# Changing an antibody's contacts with a bacterial RidA protein

The target, a bacterial RidA family protein: MPPSLGDSSASAYSHGVRVGDMLFLAGHTGTAENEPTNFDTQARRAFAQLEAVLKTAGGSLNDIVTMTVFITDVRLGPEFLKIRKEILGRDFPASALIGVSRLMPVDGLLEIQAIAVLPCRDTATR

The starting binder, an antibody Fv: VH: QVQLVESGGGVVRPGRSLRLSCAASGFTFSDYDMNWVRQAPGKGLEWVAYISYDGSDKYYRDSVKGRFTISRDDSKNTLYLQMNSLRTEDTAVYYCARDLYPGFSSSAGLGDFYVWGLGTTVTVSS VL: DIVMTQSPLSLSVTPGEPASISCRSSQSDPGKRVIIPRDWYLQKPGHSPQLLIYLSALRASGVPDRFSGSGSGTEYTLKISRVEAEDVGVYYCMQGSQNSITFGQGTKLEIK

Computed backbone of the complex, before any changes:
């Protein structure tokens, strides 16, 4: 029984949960209302959403150590890898890219869930 | 077009009741968490109540707990706020608000009020 | 017992000049383990509020790129790189935490 994770979101989950230096990030799909369904746009927005949560916690995308990517069409995997390489640049996370039948917004083409290790608050003790 | 229209405001004496309605159109109402937000004359925004997309969770600001009840009727695309034992401090414009993402979405959070109604005025005076 | 404090409460800006509004949450927030992003809203005179920024830094659909949000921990900032006449109104920060939602007290922006 999880005694107190702190968040009491009405959606029954949190954008991110910090335990020590680890940040457990919720899955993000990058969908938006009133936009055409487009893989490139959703992938880039999903990374922007993850980045926003990381920055709120004092981190960055390069603090992600593992990433699970759910994709509705695995044939788009190579396109995802290209976008991820462009956005992350270097120091790539451990990864799984997994095909699924559907995501919870019906227009969702991918969802990215990640774990990050945040920078030490006192760099003098590195 | 996505639209929210509040009704049911009026002038009442302290201790009386009113029921506010919020008619929704242009989107799948049953997919979204809904909120009431109020604004007293010349004052800032104040969250009042929340109901989840499936109606299973309801939250209230402390000052209205036990007096106000939020509810929804998905067959009529309508959100309600039953306001009992009204007080002069409840005088405000009342807005209904829809979240940015569907309540079941992994990108959903508590808040992110993207669609707002025009408001309905409640005046409680002796 | 979370209080959202905005600074300044009022701001008068010459068109074309930048503006900055800060939002600080009280230290009584028990959700230090849970990341709680901030929203920013604008209420133009005579209008309903509109969402500007969510997840602390992301612009809502249709919001011009002259608006940006940033921050971490207890301190968050909304910046307008170049104020325009249409930006007049009251700005609110907001957070959702602990089955409740809290707005800041508002910052009125006027054109000088």

Heavy and light chain residues carry the prefixes H: and L:, and unprefixed residues belong to the target. Numbering runs sequentially along each chain, without an antibody numbering scheme. Every structure, and every verdict on binding, is computed rather than measured.

In the starting model, the light chain meets a target strand at Gly16 and Arg18, the adjacent His15, and a helix face running from Ala48 to Ala57. The heavy chain reaches loop residues including Ala10, Tyr13 and Glu33, as well as Glu111 on a strand. Each mutant is built on, and compared with, the best design so far, called the working design.

## L:R33V/L:P37S

True or false: L:R33V/L:P37S is predicted to bind less tightly than the starting design?

Result: True, predicted binding is weaker.

Both positions lie in CDR-L1. L:Arg33 hydrogen-bonds to the backbones of Ser4 and Arg18, while L:Pro37 rests against His15. The mutant cannot be placed reliably on the target, and this pair cannot tell us which change is responsible. The starting design stays.

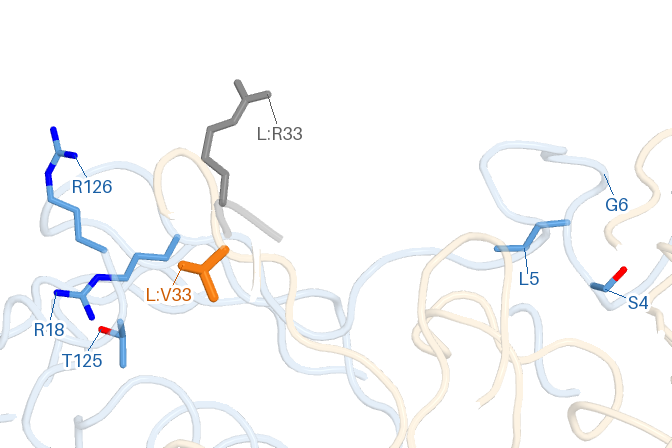
L:R33V near target Ser4 and Arg18, with the old side chain gray, the new one orange and target residues blue. The close-ups each come from a single predicted structure, whose polar contacts are dashed; some don't hold up in repeat predictions, and the text doesn't count them.

## L:R33E

Might L:R33E be expected to bind the target more poorly?

Result: No, it is expected to bind better.

Glutamate gives up the bond to Ser4 but keeps the backbone pairing with Arg18 and now lies against that residue. A negative side chain plausibly suits this positive neighbor better than another arginine does. Elsewhere, H:Ala108 gains packing against Tyr13, and H:Tyr114 hydrogen-bonds to Asn34. This becomes the working design.

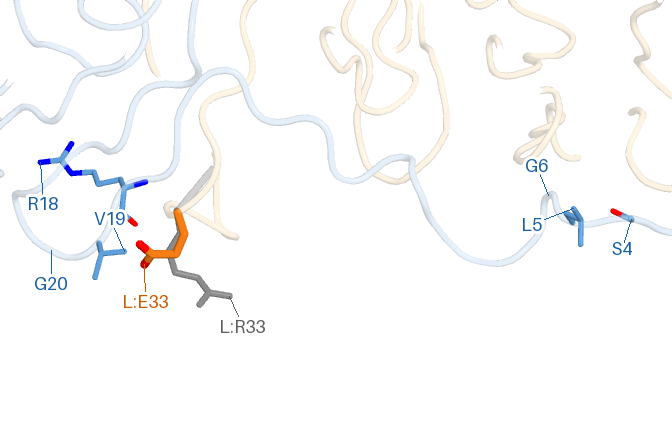
L:R33E with target Ser4, Arg18 and Val19.

## H:Y59F

How does H:Y59F alter the interaction with the target?

Result: The predicted interaction is essentially unaltered.

In CDR-H2, H:Tyr59 only grazes Ser9. Without the hydroxyl, the ring settles against Ser9 and Ala10, while H:Ala108 loses its packing against Tyr13. The hydroxyl appears dispensable, but the change is not kept.

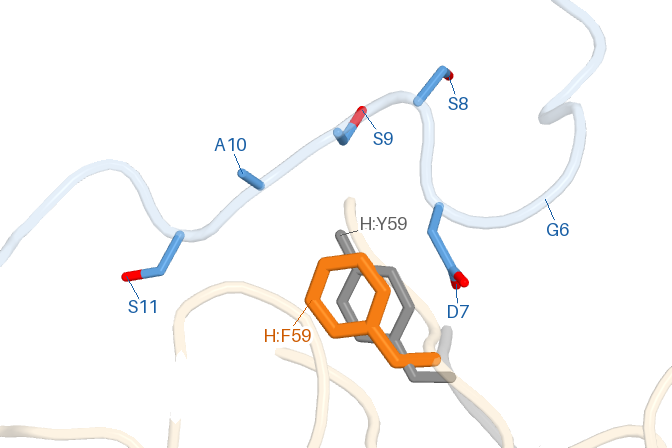
H:Y59F beside target Ser9 and Ala10.

## L:S56D

Up, down or flat: how does L:S56D affect binding?

Result: Sharply down, by prediction.

L:Ser56, in CDR-L2, hydrogen-bonds to Thr56 on the target helix. The aspartate mutant yields no trustworthy pose, so its contacts are unknown. Partly burying a charge against the helix may be costly. Serine stays.

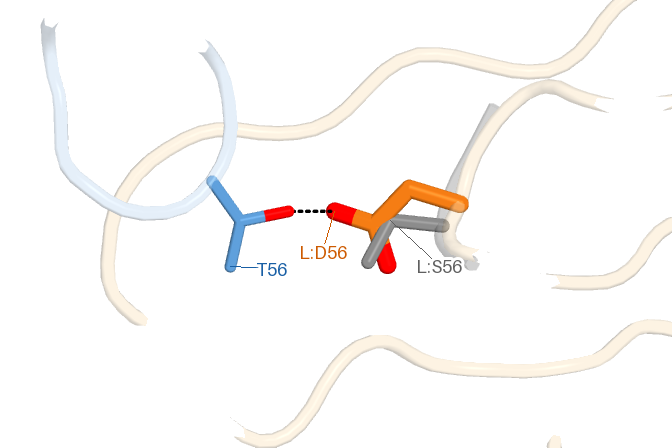
L:S56D next to target Thr56.

## H:Y101H

Does H:Y101H give the target a stronger partner than the working design?

Result: Yes, a stronger partner is predicted.

H:Tyr101, in CDR-H3, hydrogen-bonds to Gln49, whereas histidine makes no consistent contact. The binder shifts: L:Glu33 forms a salt bridge with Arg121, and L:Ser61 meets Asn34 and hydrogen-bonds to its backbone. The H:Ala108 packing against Tyr13 and the H:Tyr114 bond to Asn34 disappear. The benefit may therefore come from a repositioning that the smaller ring permits. The change is carried forward.

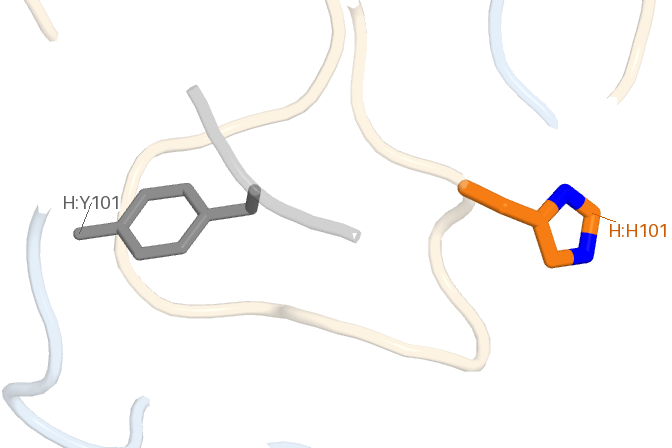
H:Y101H, with the old binder laid onto the new pose and no target residue close enough to draw.

## L:K32V/L:A57S

True or false: L:K32V/L:A57S is predicted to bind less tightly than the working design?

Result: False, it is predicted to bind more tightly.

In CDR-L1, L:Lys32 lies against Val17 and Val19, while valine only brushes those residues and Arg18. In CDR-L2, L:Ala57 has no lasting contact, and serine just reaches Ala52. These faint contacts do not explain the gain, and neither change can be credited alone. Both join the working design.

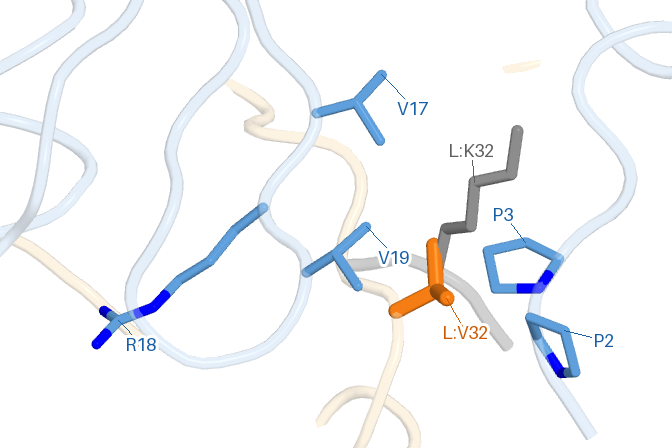
L:K32V with target Val17, Arg18 and Val19.

## L:P37S

Might L:P37S on its own be expected to bind more poorly?

Result: Yes, far poorer binding is expected.

L:Pro37 sits against His15, and with serine there the model finds no dependable pose. Proline offers a nonpolar ring and restricts the backbone, so serine may cost both a packing surface and the loop's shape. Proline stays.

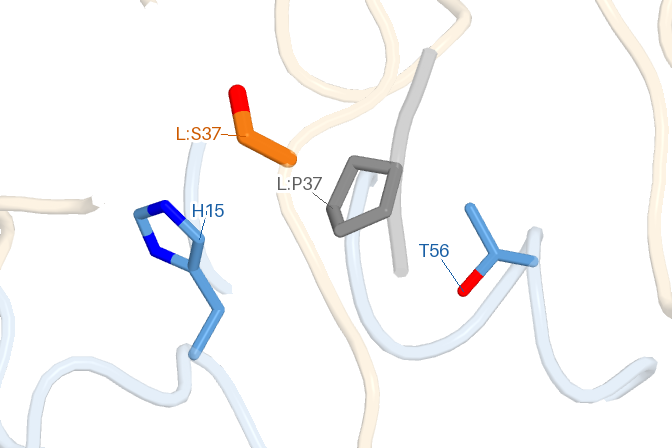
L:P37S near target His15 and Thr56.

## L:P37L

How does L:P37L alter the interaction?

Result: The predicted interaction is diminished.

Leucine keeps the His15 contact and also reaches Thr56, though H:Tyr59 loses Ala10. Since both a small polar replacement and a larger nonpolar one fall short, proline's backbone constraint probably matters. The working design keeps it.

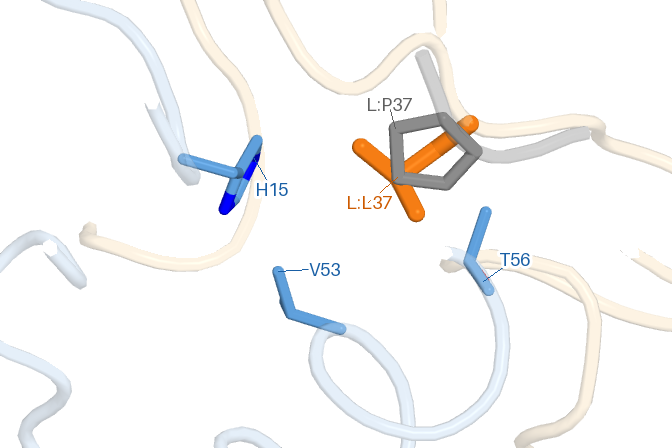
L:P37L with target His15, Val53 and Thr56.

## L:S56D on the updated design

Up, down or flat: how does L:S56D affect binding with H:Y101H and L:K32V/L:A57S in place?

Result: Computed binding again drops steeply.

This time there is a pose to inspect. Aspartate retains serine's hydrogen bond to Thr56 and presses against that residue, but framework residues L:Ser72 and L:Tyr76 lose their hold on it. New contacts, H:Phe104 with Pro105 and L:Ile35 with Val53, do not compensate. Preserving the hydrogen bond is evidently not enough, and the change is dropped.

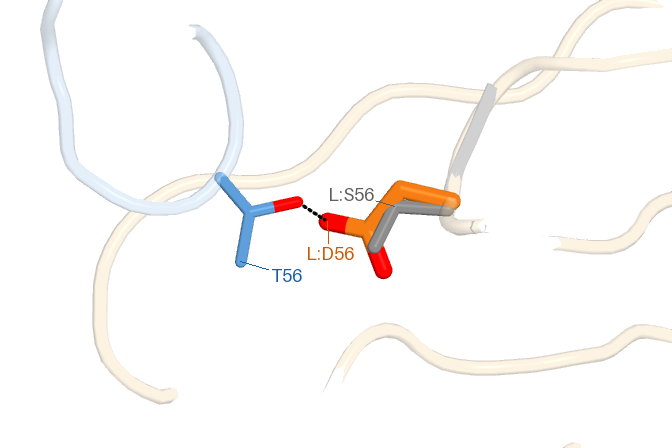
L:S56D beside target Thr56.

## L:S56R

Does L:S56R give the target a stronger partner?

Result: No, a much weaker one is predicted.

Arginine replaces the serine that bonds to Thr56, and no reliable pose emerges. With both charges faring badly, the likely requirement is a small, neutral side chain. Serine remains.

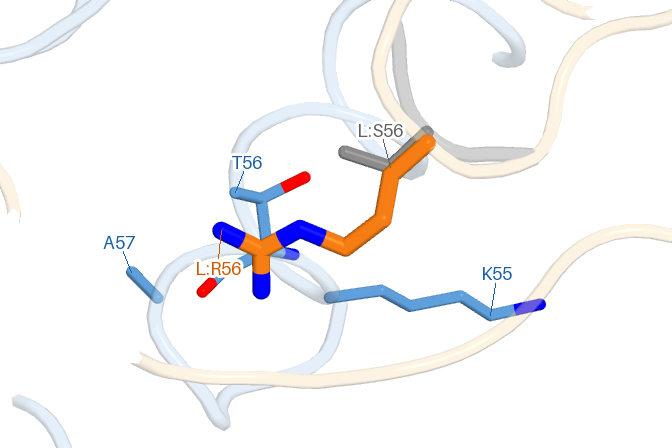
L:S56R laid onto the earlier design's pose, near target Lys55, Thr56 and Ala57.

## L:I35T/L:L55Y

True or false: L:I35T/L:L55Y is predicted to bind less tightly than the working design?

Result: True, and the predicted loss is large.

L:Ile35, in CDR-L1, pairs its backbone with Gly16 and nestles among Gly16, Leu23, Thr56 and Ala57. L:Leu55, in CDR-L2, covers His15, Gln49 and Ala52. The mutant's placement is too uncertain to read. Threonine may supply too little nonpolar surface, or tyrosine may crowd the helix, but their effects cannot be separated. Neither is kept.

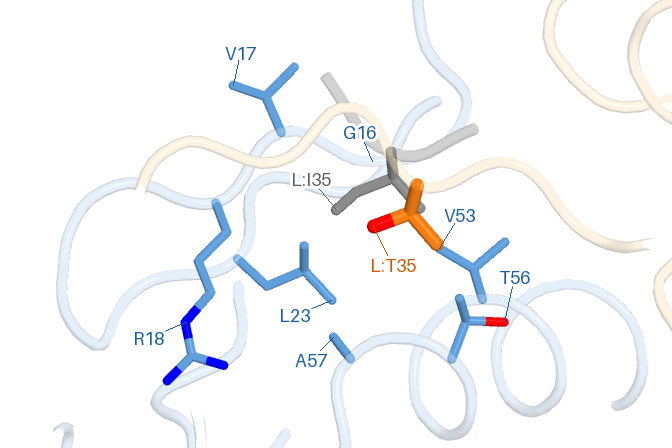
L:I35T among target Gly16, Leu23, Thr56 and Ala57.

## H:F104Y/H:S107G

Might H:F104Y/H:S107G be expected to bind more poorly?

Result: No, similar binding is expected.

In the working design's CDR-H3, H:Phe104 has no stable target contact and H:Ser107 touches His28. Tyrosine picks up Met104, while glycine lets go of His28. The effects may cancel, or both may be small. The pair is set aside.

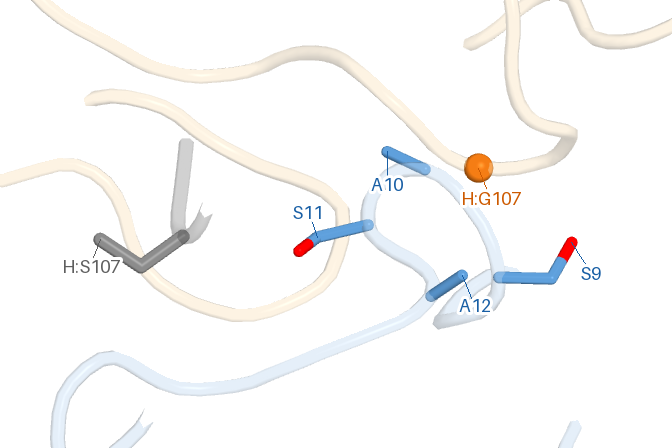
H:S107G near target Ser9 to Ala12, with the old binder laid onto the new pose.

## L:D29E

How does L:D29E alter the interaction?

Result: It leaves the predicted interaction about the same.

Neither aspartate nor glutamate at this CDR-L1 position holds a contact with the target. Lengthening the side chain while keeping its charge seems to matter little, and aspartate stays.

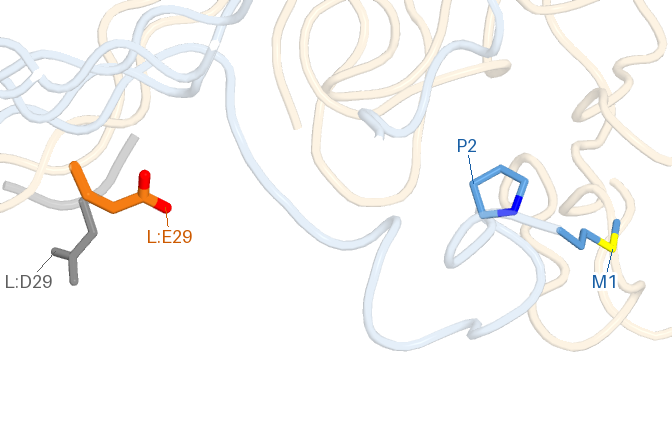
L:D29E with target Met1 and Pro2.

## H:F104K

Up, down or flat: how does H:F104K affect binding?

Result: Predicted binding is roughly flat.

Lysine reaches Pro105, whereas phenylalanine has no regular partner, and the His28 contact passes from H:Ser107 to H:Ser106. Tolerance of both aromatic and charged residues suggests that this position contributes little. The change is not adopted.

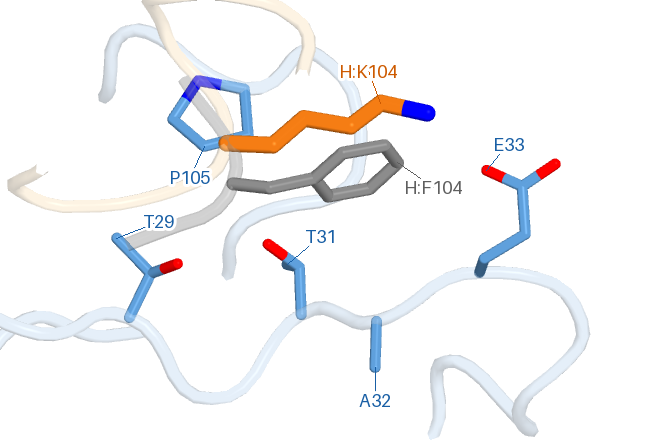
H:F104K near target Thr31, Glu33 and Pro105.

## L:S57F

Does L:S57F give the target a stronger partner?

Result: No, a weaker one is predicted.

L:Ser57 only skims Ala52, while phenylalanine spreads across Ala52, Lys55 and Thr56. L:Ile35 gains Val53, but L:Ser72 loses Thr56. Despite its added contacts, the bulky ring may disturb the fit around the helix. Serine stays.

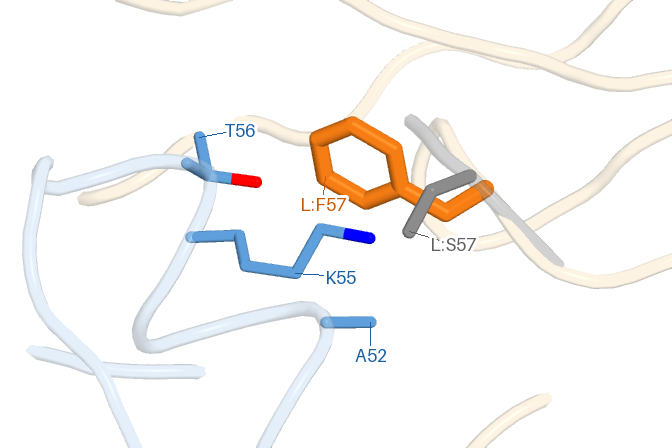
L:S57F with target Ala52, Lys55 and Thr56.

## What this target wants

The best design in the series carries H:Y101H/L:K32V/L:R33E/L:A57S. It is predicted to bind far better than the start, with moderate confidence in the modelled interface.

Its sequence: VH: QVQLVESGGGVVRPGRSLRLSCAASGFTFSDYDMNWVRQAPGKGLEWVAYISYDGSDKYYRDSVKGRFTISRDDSKNTLYLQMNSLRTEDTAVYYCARDLHPGFSSSAGLGDFYVWGLGTTVTVSS VL: DIVMTQSPLSLSVTPGEPASISCRSSQSDPGVEVIIPRDWYLQKPGHSPQLLIYLSSLRASGVPDRFSGSGSGTEYTLKISRVEAEDVGVYYCMQGSQNSITFGQGTKLEIK

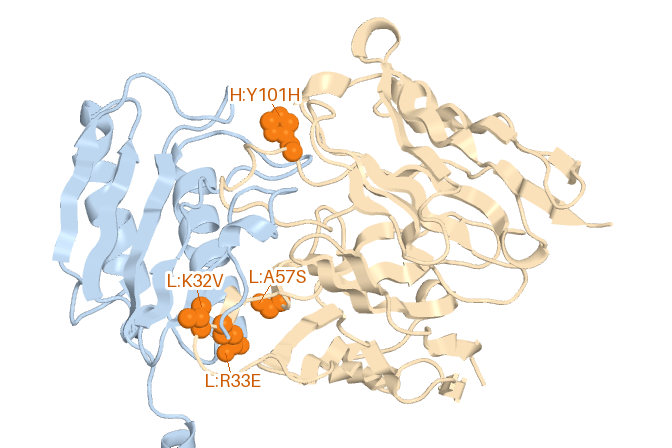
The final complex, with the target pale blue, the binder pale orange and side chains that differ from the start as orange spheres.

The predictions favor a light chain fitted closely to the target's strand and helix. Nonpolar L:Ile35 and L:Leu55, tested only together, supply packing alongside the untested L:Leu58, and L:Pro37 is preferred against His15. Acidic L:Glu33 suits the neighborhood of Arg18. Small, neutral L:Ser56 bonds to Thr56, which L:Ser72 and L:Tyr76 also touch. L:Val32 and L:Ser57 are favored as a pair.

On the heavy chain, H:Tyr50 meets Ala10, H:Arg98 forms a salt bridge with Glu33, and H:Ser106 hydrogen-bonds to Glu111, though no mutant tests these. H:His101 is preferred to tyrosine, while H:Tyr59 and H:Phe104 tolerate the replacements tried.

The predictions argue against a charge in place of L:Ser56, a bulky ring in place of L:Ser57, replacing L:Pro37, or making L:Ile35 and L:Leu55 more polar together. Around Thr56, they favor preserving the existing fit over adding contacts with larger side chains.